The starting design was an antibody Fv directed at SsgB, a sporulation-specific cell division protein from Nocardioides. Every structure and binding outcome described here came from computer prediction, not from experiment.

Target sequence: MTQQPVPQQPMSQALSQELTLHCLDGRGRSLELAASFGYDPRDPYAVWITFPNPAGDVRWAMSRSTLRRGMTDPAGQGDLQAWPSIDEDGRAVVVLEFHSPDGRLVAQAHTDAVHQFLTRSLALVPAGTESDHLDLDGLVAALLGSAAQ

Starting design: VH: DVQLQESGPSLVKPSQTLSLTCSVTGDSIKRGVWSWIRKFPGNRLEYMGYVDPDGDTNYNPSLKSRISITRDTSKNQYYLDLNSVTTEDTATYYCANLLSPYWGQGTLVTVSA VL: DIVLTQSPATLSVTPGNSVSLSCRASQSIFSGLHWYQQKSHESPRLLIKYAFYLQSGIPSRFRGRGRGTRFRLSINSVETEDFGMYFCQQTVRVPFTFGGGTKLEIK

This is the structural model for those sequences.
């Protein structure tokens, strides 16, 4: 038995916000999916989207700037894309598209909830100041300390 | 169930304004994105524009100098005005809730002298 | 504007056979493509949202797939009620353009 793993993020600075996503099922069902949006200033360029799962949570990383652009324009090149849209009730949404080898998920998040999350993340780390929050010295120190290995 | 019904003149003279009404029942237009779409003789569909829940509009750039979409939430109706029509505006006009199964039956508007 | 090109323009099929209709976008629209059916003298009917989400009341013989710029609508074992026009529409970038349509007709 090893020690419990080191926490992934600094707990006192990390941001977590619950959002409900409206997902599209390829079998004609519309369903709600609980998600947790996370932001940690020690990883200042990324937003984490976590889906609870009994077999283990599923996590996705997205560039914060990509999510911000996705609020107003289509954005994303890799496994996640975002674009503004309107749901069938006329409420403003951000469509999030997730890709994996096993398939894709298209989900909608209400724009006001994503906006609130992004605003809170920008209060922690303003846009354009992300490099000030990287722990590069700690990373270098860890790499130099591990060089005897 | 939501129902949409177009109404207005079926014949409009060139250079005049085409004005149509969409009457909505079964849901409030305050909650939806309410669009106009037209189908030309040759089966080409064209998105014209919509009005959103805040009352803001979004128009096809090809029409933006001539189109106005408005609504009256007290009557649960929304409207299309298309100015300076030509014979090329002859089409069947549909009102529709965006990305939903709810479309009006369509109304043919002929622009002819 | 994003151009949607549908092919073929006309597809003749004997009932019971399967078909596949194509829609190609001039630039990536992710999965933001939707399929409609329009029968003669009827309003368009939404079949599939977001490339693959089948709408309530639409038979399971309809299936959508694709993403990015290439999309297909499949109809497994075509039935006589399936003949008519099929249109794709994108809703990623205004204007929300439609494809030119594919006519599905009896062979």
């Amino acid at each position: 038995m090893t020690q419990q793993p080191v926490p992934q993020q600094p707990m006192s600075q990390a941001l977590s916000q619950e959002l409900t996503l409206h997902c599209l099922d390829g079998r004609g069902r519309s369903l709600e999916l609980a998600a947790s949006f996370g932001y940690d200033p020690r990883d200042p360029y990324a937003v984490w989207i976590t889906f609870p799962n009994p077999a283990g949570d599923v996590r996705w990383a997205m560039s914060r700037s990509t999510l911000r652009r996705g609020m107003t324009d289509p954005a994303g090149q890799g496994d996640l894309q975002a674009w503004p849209s309107i749901d069938e009730d006329g409420r403003a949404v951000v469509v999030l598209e997730f890709h994996s080898p096993d398939g894709r998920l298209v989900a909608q998040a209400h724009t006001d909830a994503v906006h609130q999350f992004l605003t809170r993340s920008l209060a922690l780390v303003p846009a354009g100041t992300e490099s000030d929050h990287l722990d590069l010295d700690g990373l270098v120190a860890a790499l130099l300390g591990s060089a005897a290995q | 169930d939501v129902q949409l019904q177009e109404s207005g003149p079926s014949l409009v003279k060139p250079s005049q304004t085409l004005s149509l009404t969409c009457s909505v029942t079964g849901d409030s237009i305050k909650r939806g994105v309410w669009s106009w779409i037209r189908k030309f003789p040759g089966n080409r569909l064209e998105y014209m524009g919509y009005v959103d829940p805040d009352g803001d509009t979004n128009y096809n750039p090809s029409l933006k100098s001539r189109i106005s979409i408005t609504r009256d939430t007290s009557k649960n109706q929304y409207y299309l005005d298309l100015n300076s029509v030509t014979t090329e505006d002859t089409a069947t006009y549909y009102c529709a809730n965006l990305l939903s199964p709810y479309w009006g039956q369509g109304t043919l508007v002929t622009v002819s002298a | 504007d994003i151009v949607l090109t549908q092919s073929p323009a006309t597809l003749s099929v004997t009932p019971g056979n399967s078909v596949s209709l194509s829609c190609r976008a001039s630039q990536s629209i992710f999965s933001g493509l939707h399929w409609y059916q329009q029968k003669s003298h009827e309003s368009p009917r939404l079949l599939i949202k977001y490339a693959f989400y089948l709408q309530s009341g639409i038979p399971s013989r309809f299936r959508g797939r694709g993403r990015g710029t290439r999309f297909r609508l499949s109809i497994n074992s075509v039935e006589t009620e399936d003949f008519g026009m099929y249109f794709c529409q994108q809703t990623v970038r205004v204007p929300f353009t439609f494809g030119g349509g594919t006519k599905l007709e009896i062979k």

Numbering runs sequentially along each chain. Binder residues are labelled VH or VL, and unlabelled residues belong to the target.

VL lay across the target's strands and an adjoining loop. VL F30 and VL V92 both rested on P74 and W83, VL Y50 covered L24, W83 and V106, and VL S31 hydrogen-bonded to E97 and R104. VH met the stretch from I86 to G90, where VH R31 formed a salt bridge with D89.

The first design changed V to L at position 94 of VL, in CDR-L3. Relative to the baseline (the best design so far, here the starting one), it seemed to leave predicted complex formation unaffected. Neither side chain kept in steady contact with the target, so the extra carbon probably had nothing to grip. The valine stayed.

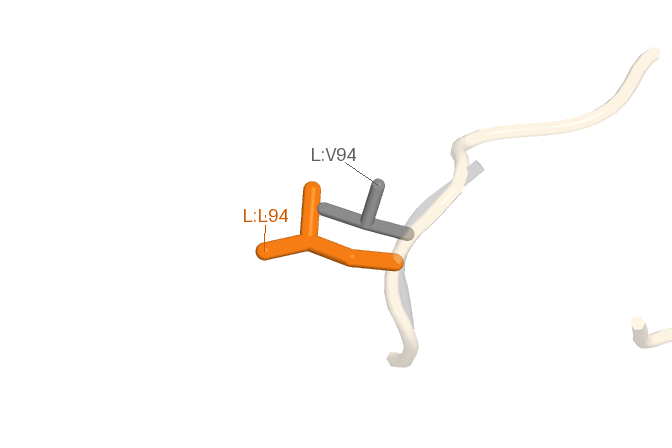
V to L at VL position 94, with the old side chain in gray and the new one in orange; target residues, blue in these close-ups, are too distant to appear here. These views use one predicted model apiece and draw its polar contacts as dashes; the text goes by what most predictions agree on, which may be fewer bonds.

With V to L at position 92 of VL, in the same loop, the binder outperformed the baseline in the prediction. Valine and leucine both leaned on P74 and W83. Proline and tryptophan rings make good surfaces for a greasy side chain, and the longer leucine may have fitted them a little differently, though the unchanged partners leave the gain unexplained. This became the baseline.

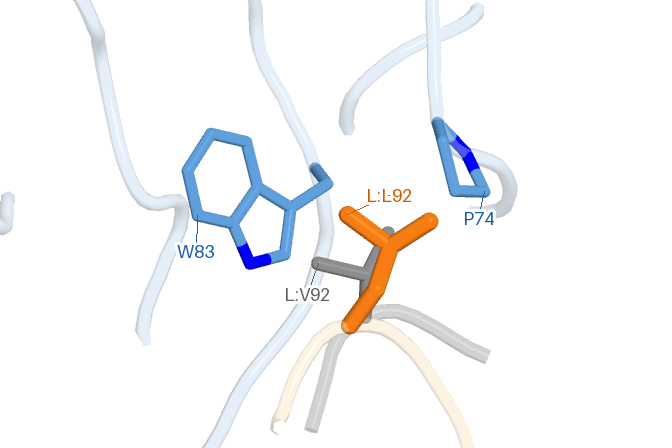
V to L at VL position 92, beside target P74 and W83.

Next came F to Y at position 52 of VL, in CDR-L2, and the predicted verdict was destabilizing. Phenylalanine had lain against R104 and V106, while tyrosine kept only R104. The added hydroxyl gained no hydrogen bond to the target and may have nudged the ring off the nonpolar valine. The mutation was dropped.

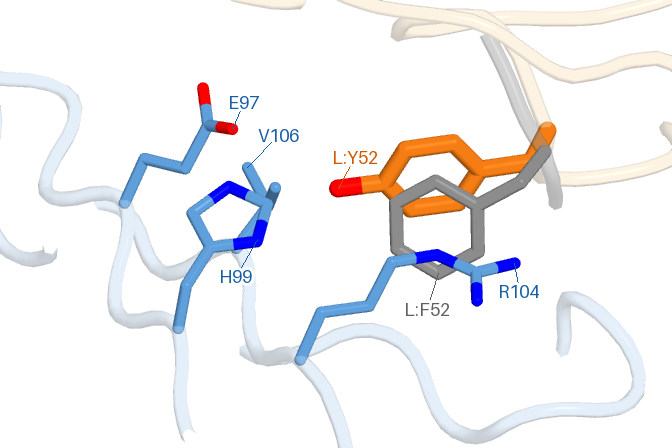
F to Y at VL position 52, with target E97, H99, R104 and V106.

For F to L at position 30 of VL, in CDR-L1, predicted binding was sharply down. The phenylalanine had spanned P74, A75, Q81 and W83, bridging loop and strand. With leucine, the binder could not be placed with confidence. Being hydrophobic was apparently not enough at a site that seems to need a broad, flat ring, so phenylalanine remained.

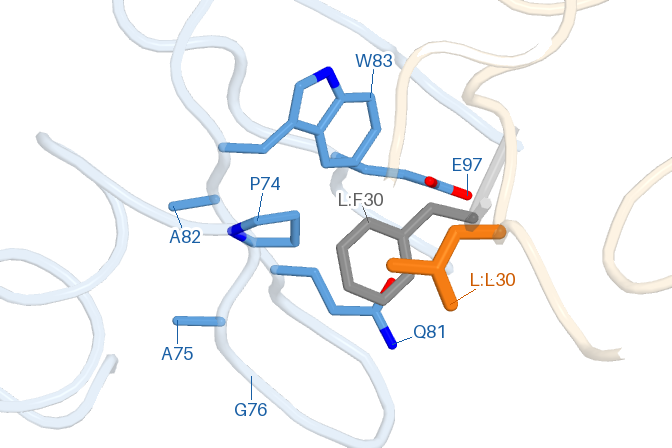
F to L at VL position 30, with nearby target residues including P74, A75, Q81 and W83.

Relative to the baseline, P to S at position 53 of VH appeared to disfavor the modelled complex. This CDR-H2 proline sat against G90. Serine kept that contact and added a hydrogen bond to the glycine's backbone, but VH Y50 lost its hold on I86. Proline's rigidity may have kept the loop in a shape worth more than the new bond. Serine was not adopted.

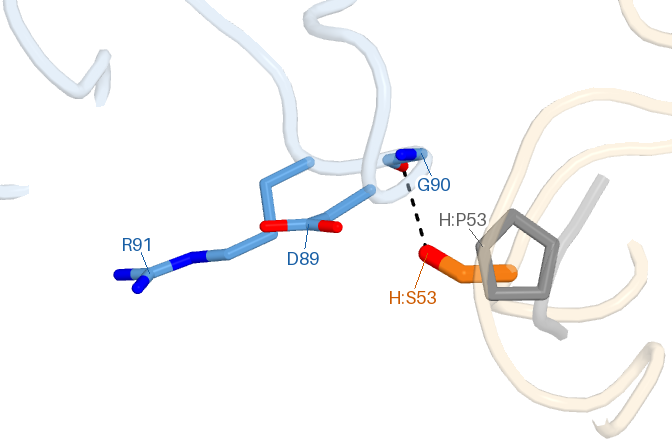
P to S at VH position 53, near target D89, G90 and R91.

With L to A at position 92 of VL, the binder was predicted to fall far short of the baseline. Leucine had covered P74 and W83, and the alanine design had no reliable binding position. A lone methyl group is probably too short to bridge those rings. Leucine stayed.

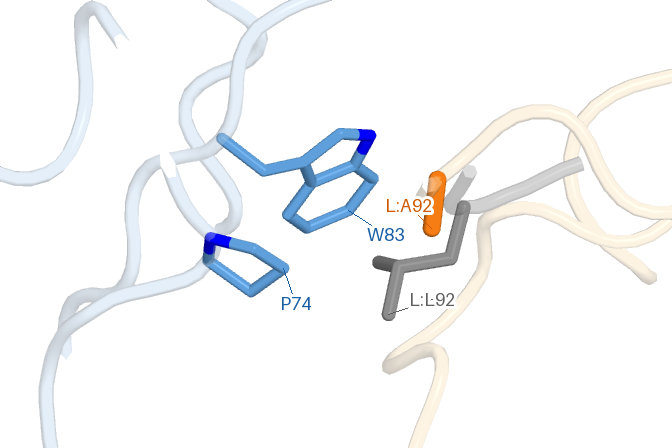
L to A at VL position 92, with target P74 and W83.

The mutation V to D at position 33 of VH, in CDR-H1, was computed to be strongly destabilizing. Valine had pressed against I86, whereas aspartate left the binder's placement uncertain. Burying a charge against isoleucine is costly, and the acidic E88 and D89 nearby may have added repulsion. The design was discarded.

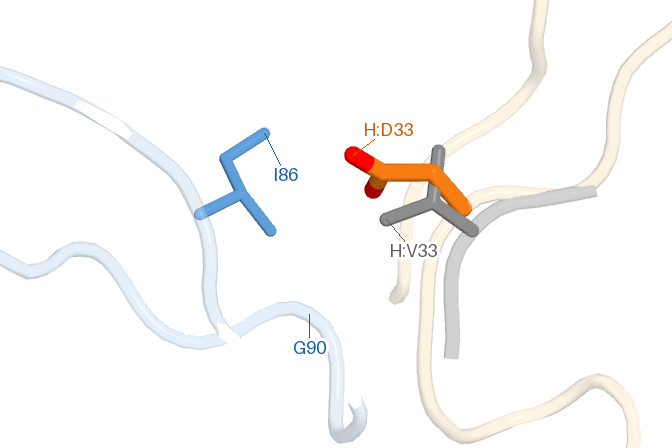
V to D at VH position 33, with the variant laid onto the earlier design's pose beside target I86 and G90.

The call for L to N at position 92 of VL was a steep drop in predicted binding. Asparagine still reached P74 but lost W83. It is close to leucine in size, which suggests that the site needs nonpolar character as well as bulk: an amide gives up favorable contacts with water when buried. Leucine was kept.

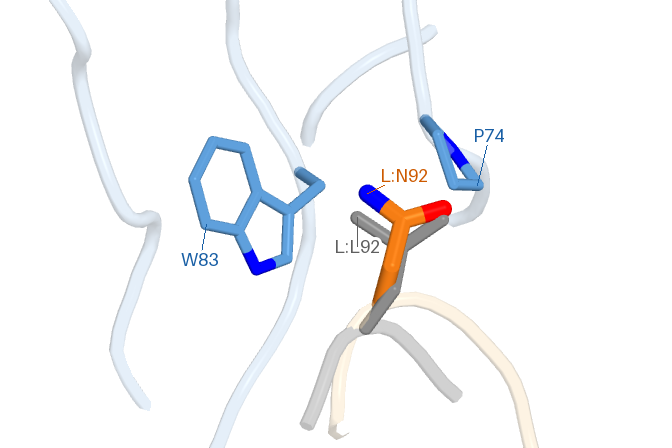
L to N at VL position 92, next to target P74 and W83.

Compared with the baseline, G to F at position 32 of VL seemed to disfavor the predicted complex heavily. The CDR-L1 glycine had only grazed W83, and no convincing arrangement emerged with phenylalanine. What might look like room for another ring was more likely a close approach with no space for one. Glycine stayed.

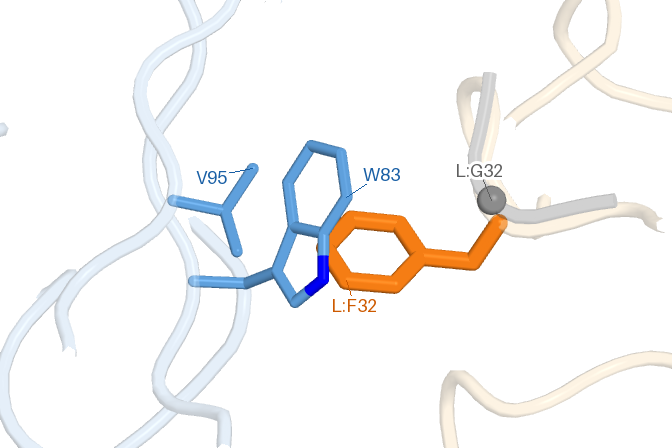
G to F at VL position 32, with the variant placed on the earlier design's pose near target W83 and V95.

Carrying L to F at position 99 of VH, in CDR-H3, the binder beat the baseline in the prediction. Leucine had brushed I86 and E88, while phenylalanine brushed S85, and VL Y50 lost its contact with L24. These contacts do not account for the improvement, although the ring might have helped settle the loop. The mutation joined VL L92 in the new baseline.

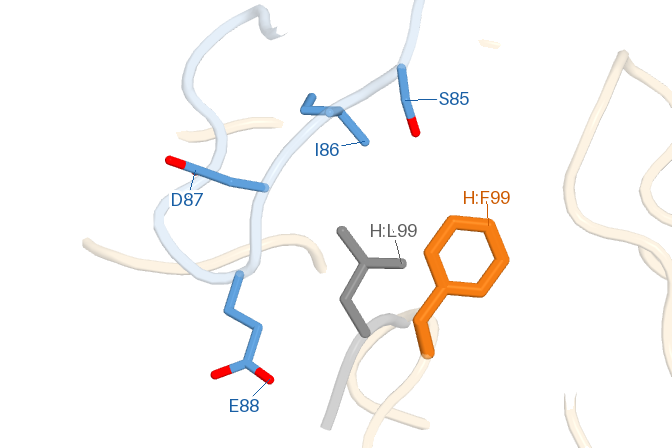
L to F at VH position 99, alongside target S85, I86, D87 and E88.

Changing D to S at position 52 of VH, in CDR-H2, was neutral for predicted binding. Aspartate had made glancing contact with I86 and G90, and serine did so with I86 alone. At this fringe of the interface the charge seemed to matter little, and the baseline was unchanged.

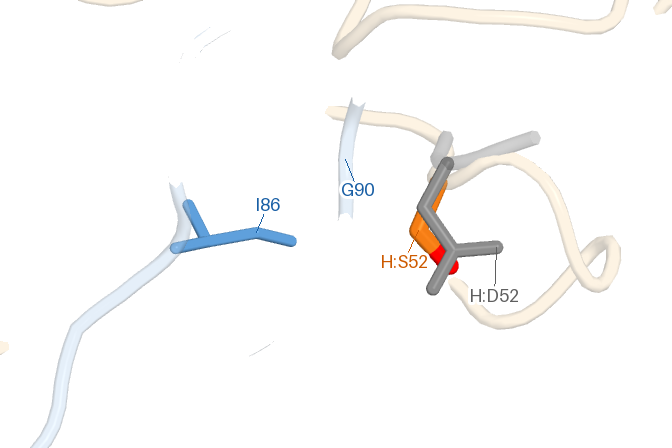
D to S at VH position 52, with target I86 and G90.

For S to A at position 100 of VH, in CDR-H3, predicted binding was flat. Serine had no lasting contact with the target. Alanine just reached E88, and the neighboring VH F99 settled against I86, but these adjustments brought no clear benefit. The serine was retained.

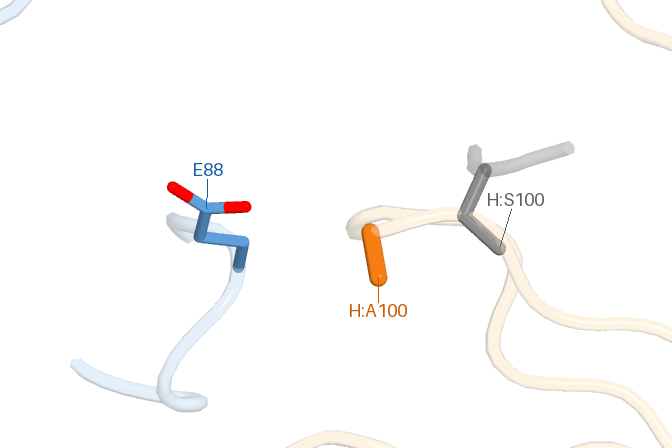
S to A at VH position 100, near target E88.

Relative to the baseline, V to A at position 33 of VH appeared to favor complex formation in the model. Alanine preserved the contact with I86, and VH R31 now lay against D89. A smaller nonpolar side chain may have let CDR-H1 sit closer to the target's loop, without the charge that aspartate had brought. This design became the baseline.

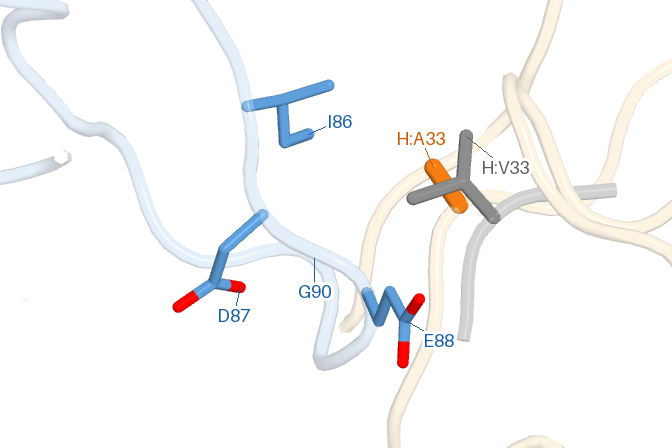
V to A at VH position 33, with target I86, D87, E88 and G90.

With L to V at position 92 of VL, restoring the original residue, the binder roughly matched the baseline in the prediction. Both side chains rested on P74 and W83. Leucine's earlier advantage did not show up alongside the newer VH mutations, so the firmer lesson is that either branched hydrophobic residue can serve here. Leucine was carried forward.

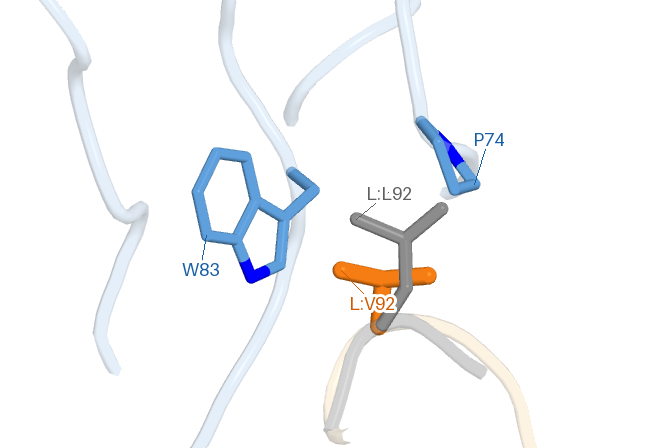
L to V at VL position 92, against target P74 and W83.

The predicted verdict on F to Y at position 30 of VL was neutral. Tyrosine kept the ring's contacts with P74, A75, Q81 and W83 and added hydrogen bonds to the backbone of A75 and G76. Those bonds may simply have replaced bonds to water. Together with the leucine result, this points to the aromatic ring as the important feature. Phenylalanine stayed.

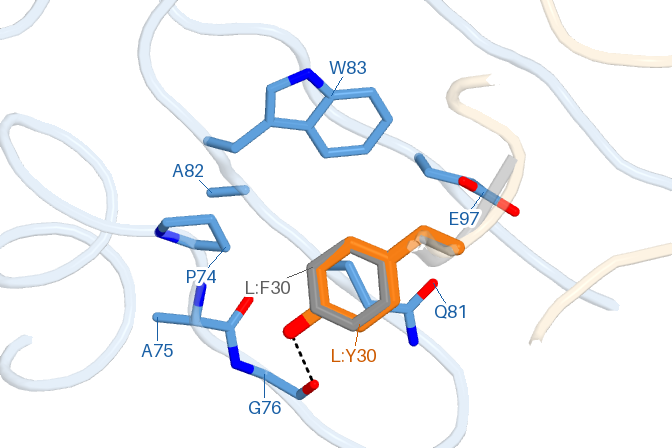
F to Y at VL position 30, among target residues including P74, A75, G76, Q81 and W83.

For G to D at position 32 of VH, in CDR-H1, computed binding fell a long way. Glycine had formed a backbone-to-backbone hydrogen bond with D89, and the aspartate design found no dependable placement. A side chain could crowd such a close approach, and this one also brought negative charge toward an acidic loop. Glycine was kept.

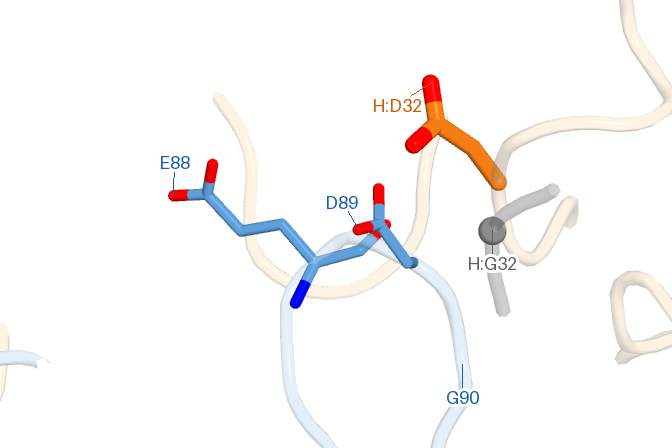
G to D at VH position 32, near target E88, D89 and G90.

Against the baseline, A to W at position 33 of VH seemed to disfavor the predicted complex. Tryptophan kept I86, reached G90 and hydrogen-bonded to its backbone. VH L98 also gained I86, and VL Y50 and VL F52 gained L24. However, VH R31 and VH G32 lost their contacts with D89, and VH Y50 lost I86. The large ring apparently shifted the binder at the expense of better interactions, so alanine remained.

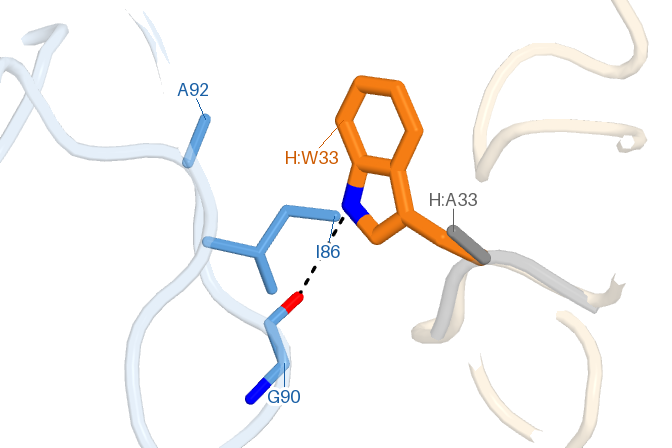
A to W at VH position 33, with the old binder laid onto the new pose beside target I86, G90 and A92.

The best design overall combined V to L at VL position 92, L to F at VH position 99 and V to A at VH position 33. It was predicted to bind far better than the start, with a confidently modelled interface.

Final design: VH: DVQLQESGPSLVKPSQTLSLTCSVTGDSIKRGAWSWIRKFPGNRLEYMGYVDPDGDTNYNPSLKSRISITRDTSKNQYYLDLNSVTTEDTATYYCANLFSPYWGQGTLVTVSA VL: DIVLTQSPATLSVTPGNSVSLSCRASQSIFSGLHWYQQKSHESPRLLIKYAFYLQSGIPSRFRGRGRGTRFRLSINSVETEDFGMYFCQQTLRVPFTFGGGTKLEIK

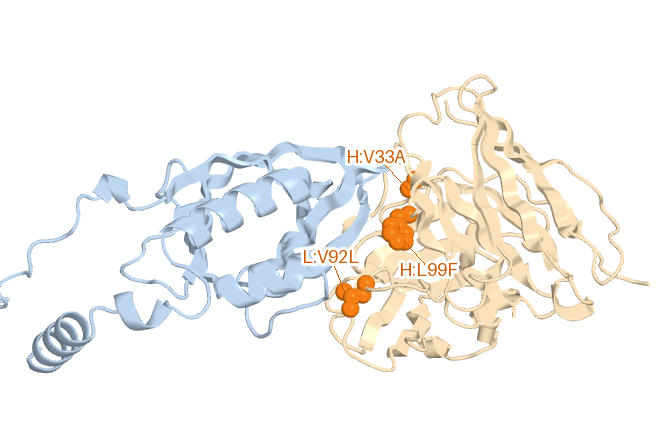
The final complex, with the target in pale blue, the binder in pale orange and the side chains that differ from the start as orange spheres.

For this target, the predictions favor nonpolar cover over P74 and W83: an aromatic ring at VL 30 and leucine or valine at VL 92. They prefer phenylalanine to tyrosine at VL 52, against R104 and V106. Hydrogen bonds from VL S31 to E97 and R104, and from VL Y50 to Q108, were present in both the starting and final models, though their value was never tested.

Along I86 to G90, the predictions favor a close fit, with glycine at VH 32, alanine at VH 33 and proline at VH 53. Phenylalanine at VH 99 also helped, for unclear reasons. They argue against acidic residues at VH 32 or 33, large rings at VH 33 or VL 32, leucine at VL 30, and a tiny or polar residue at VL 92. An added hydrogen bond was no guarantee of better predicted binding, especially when existing packing was lost along the way.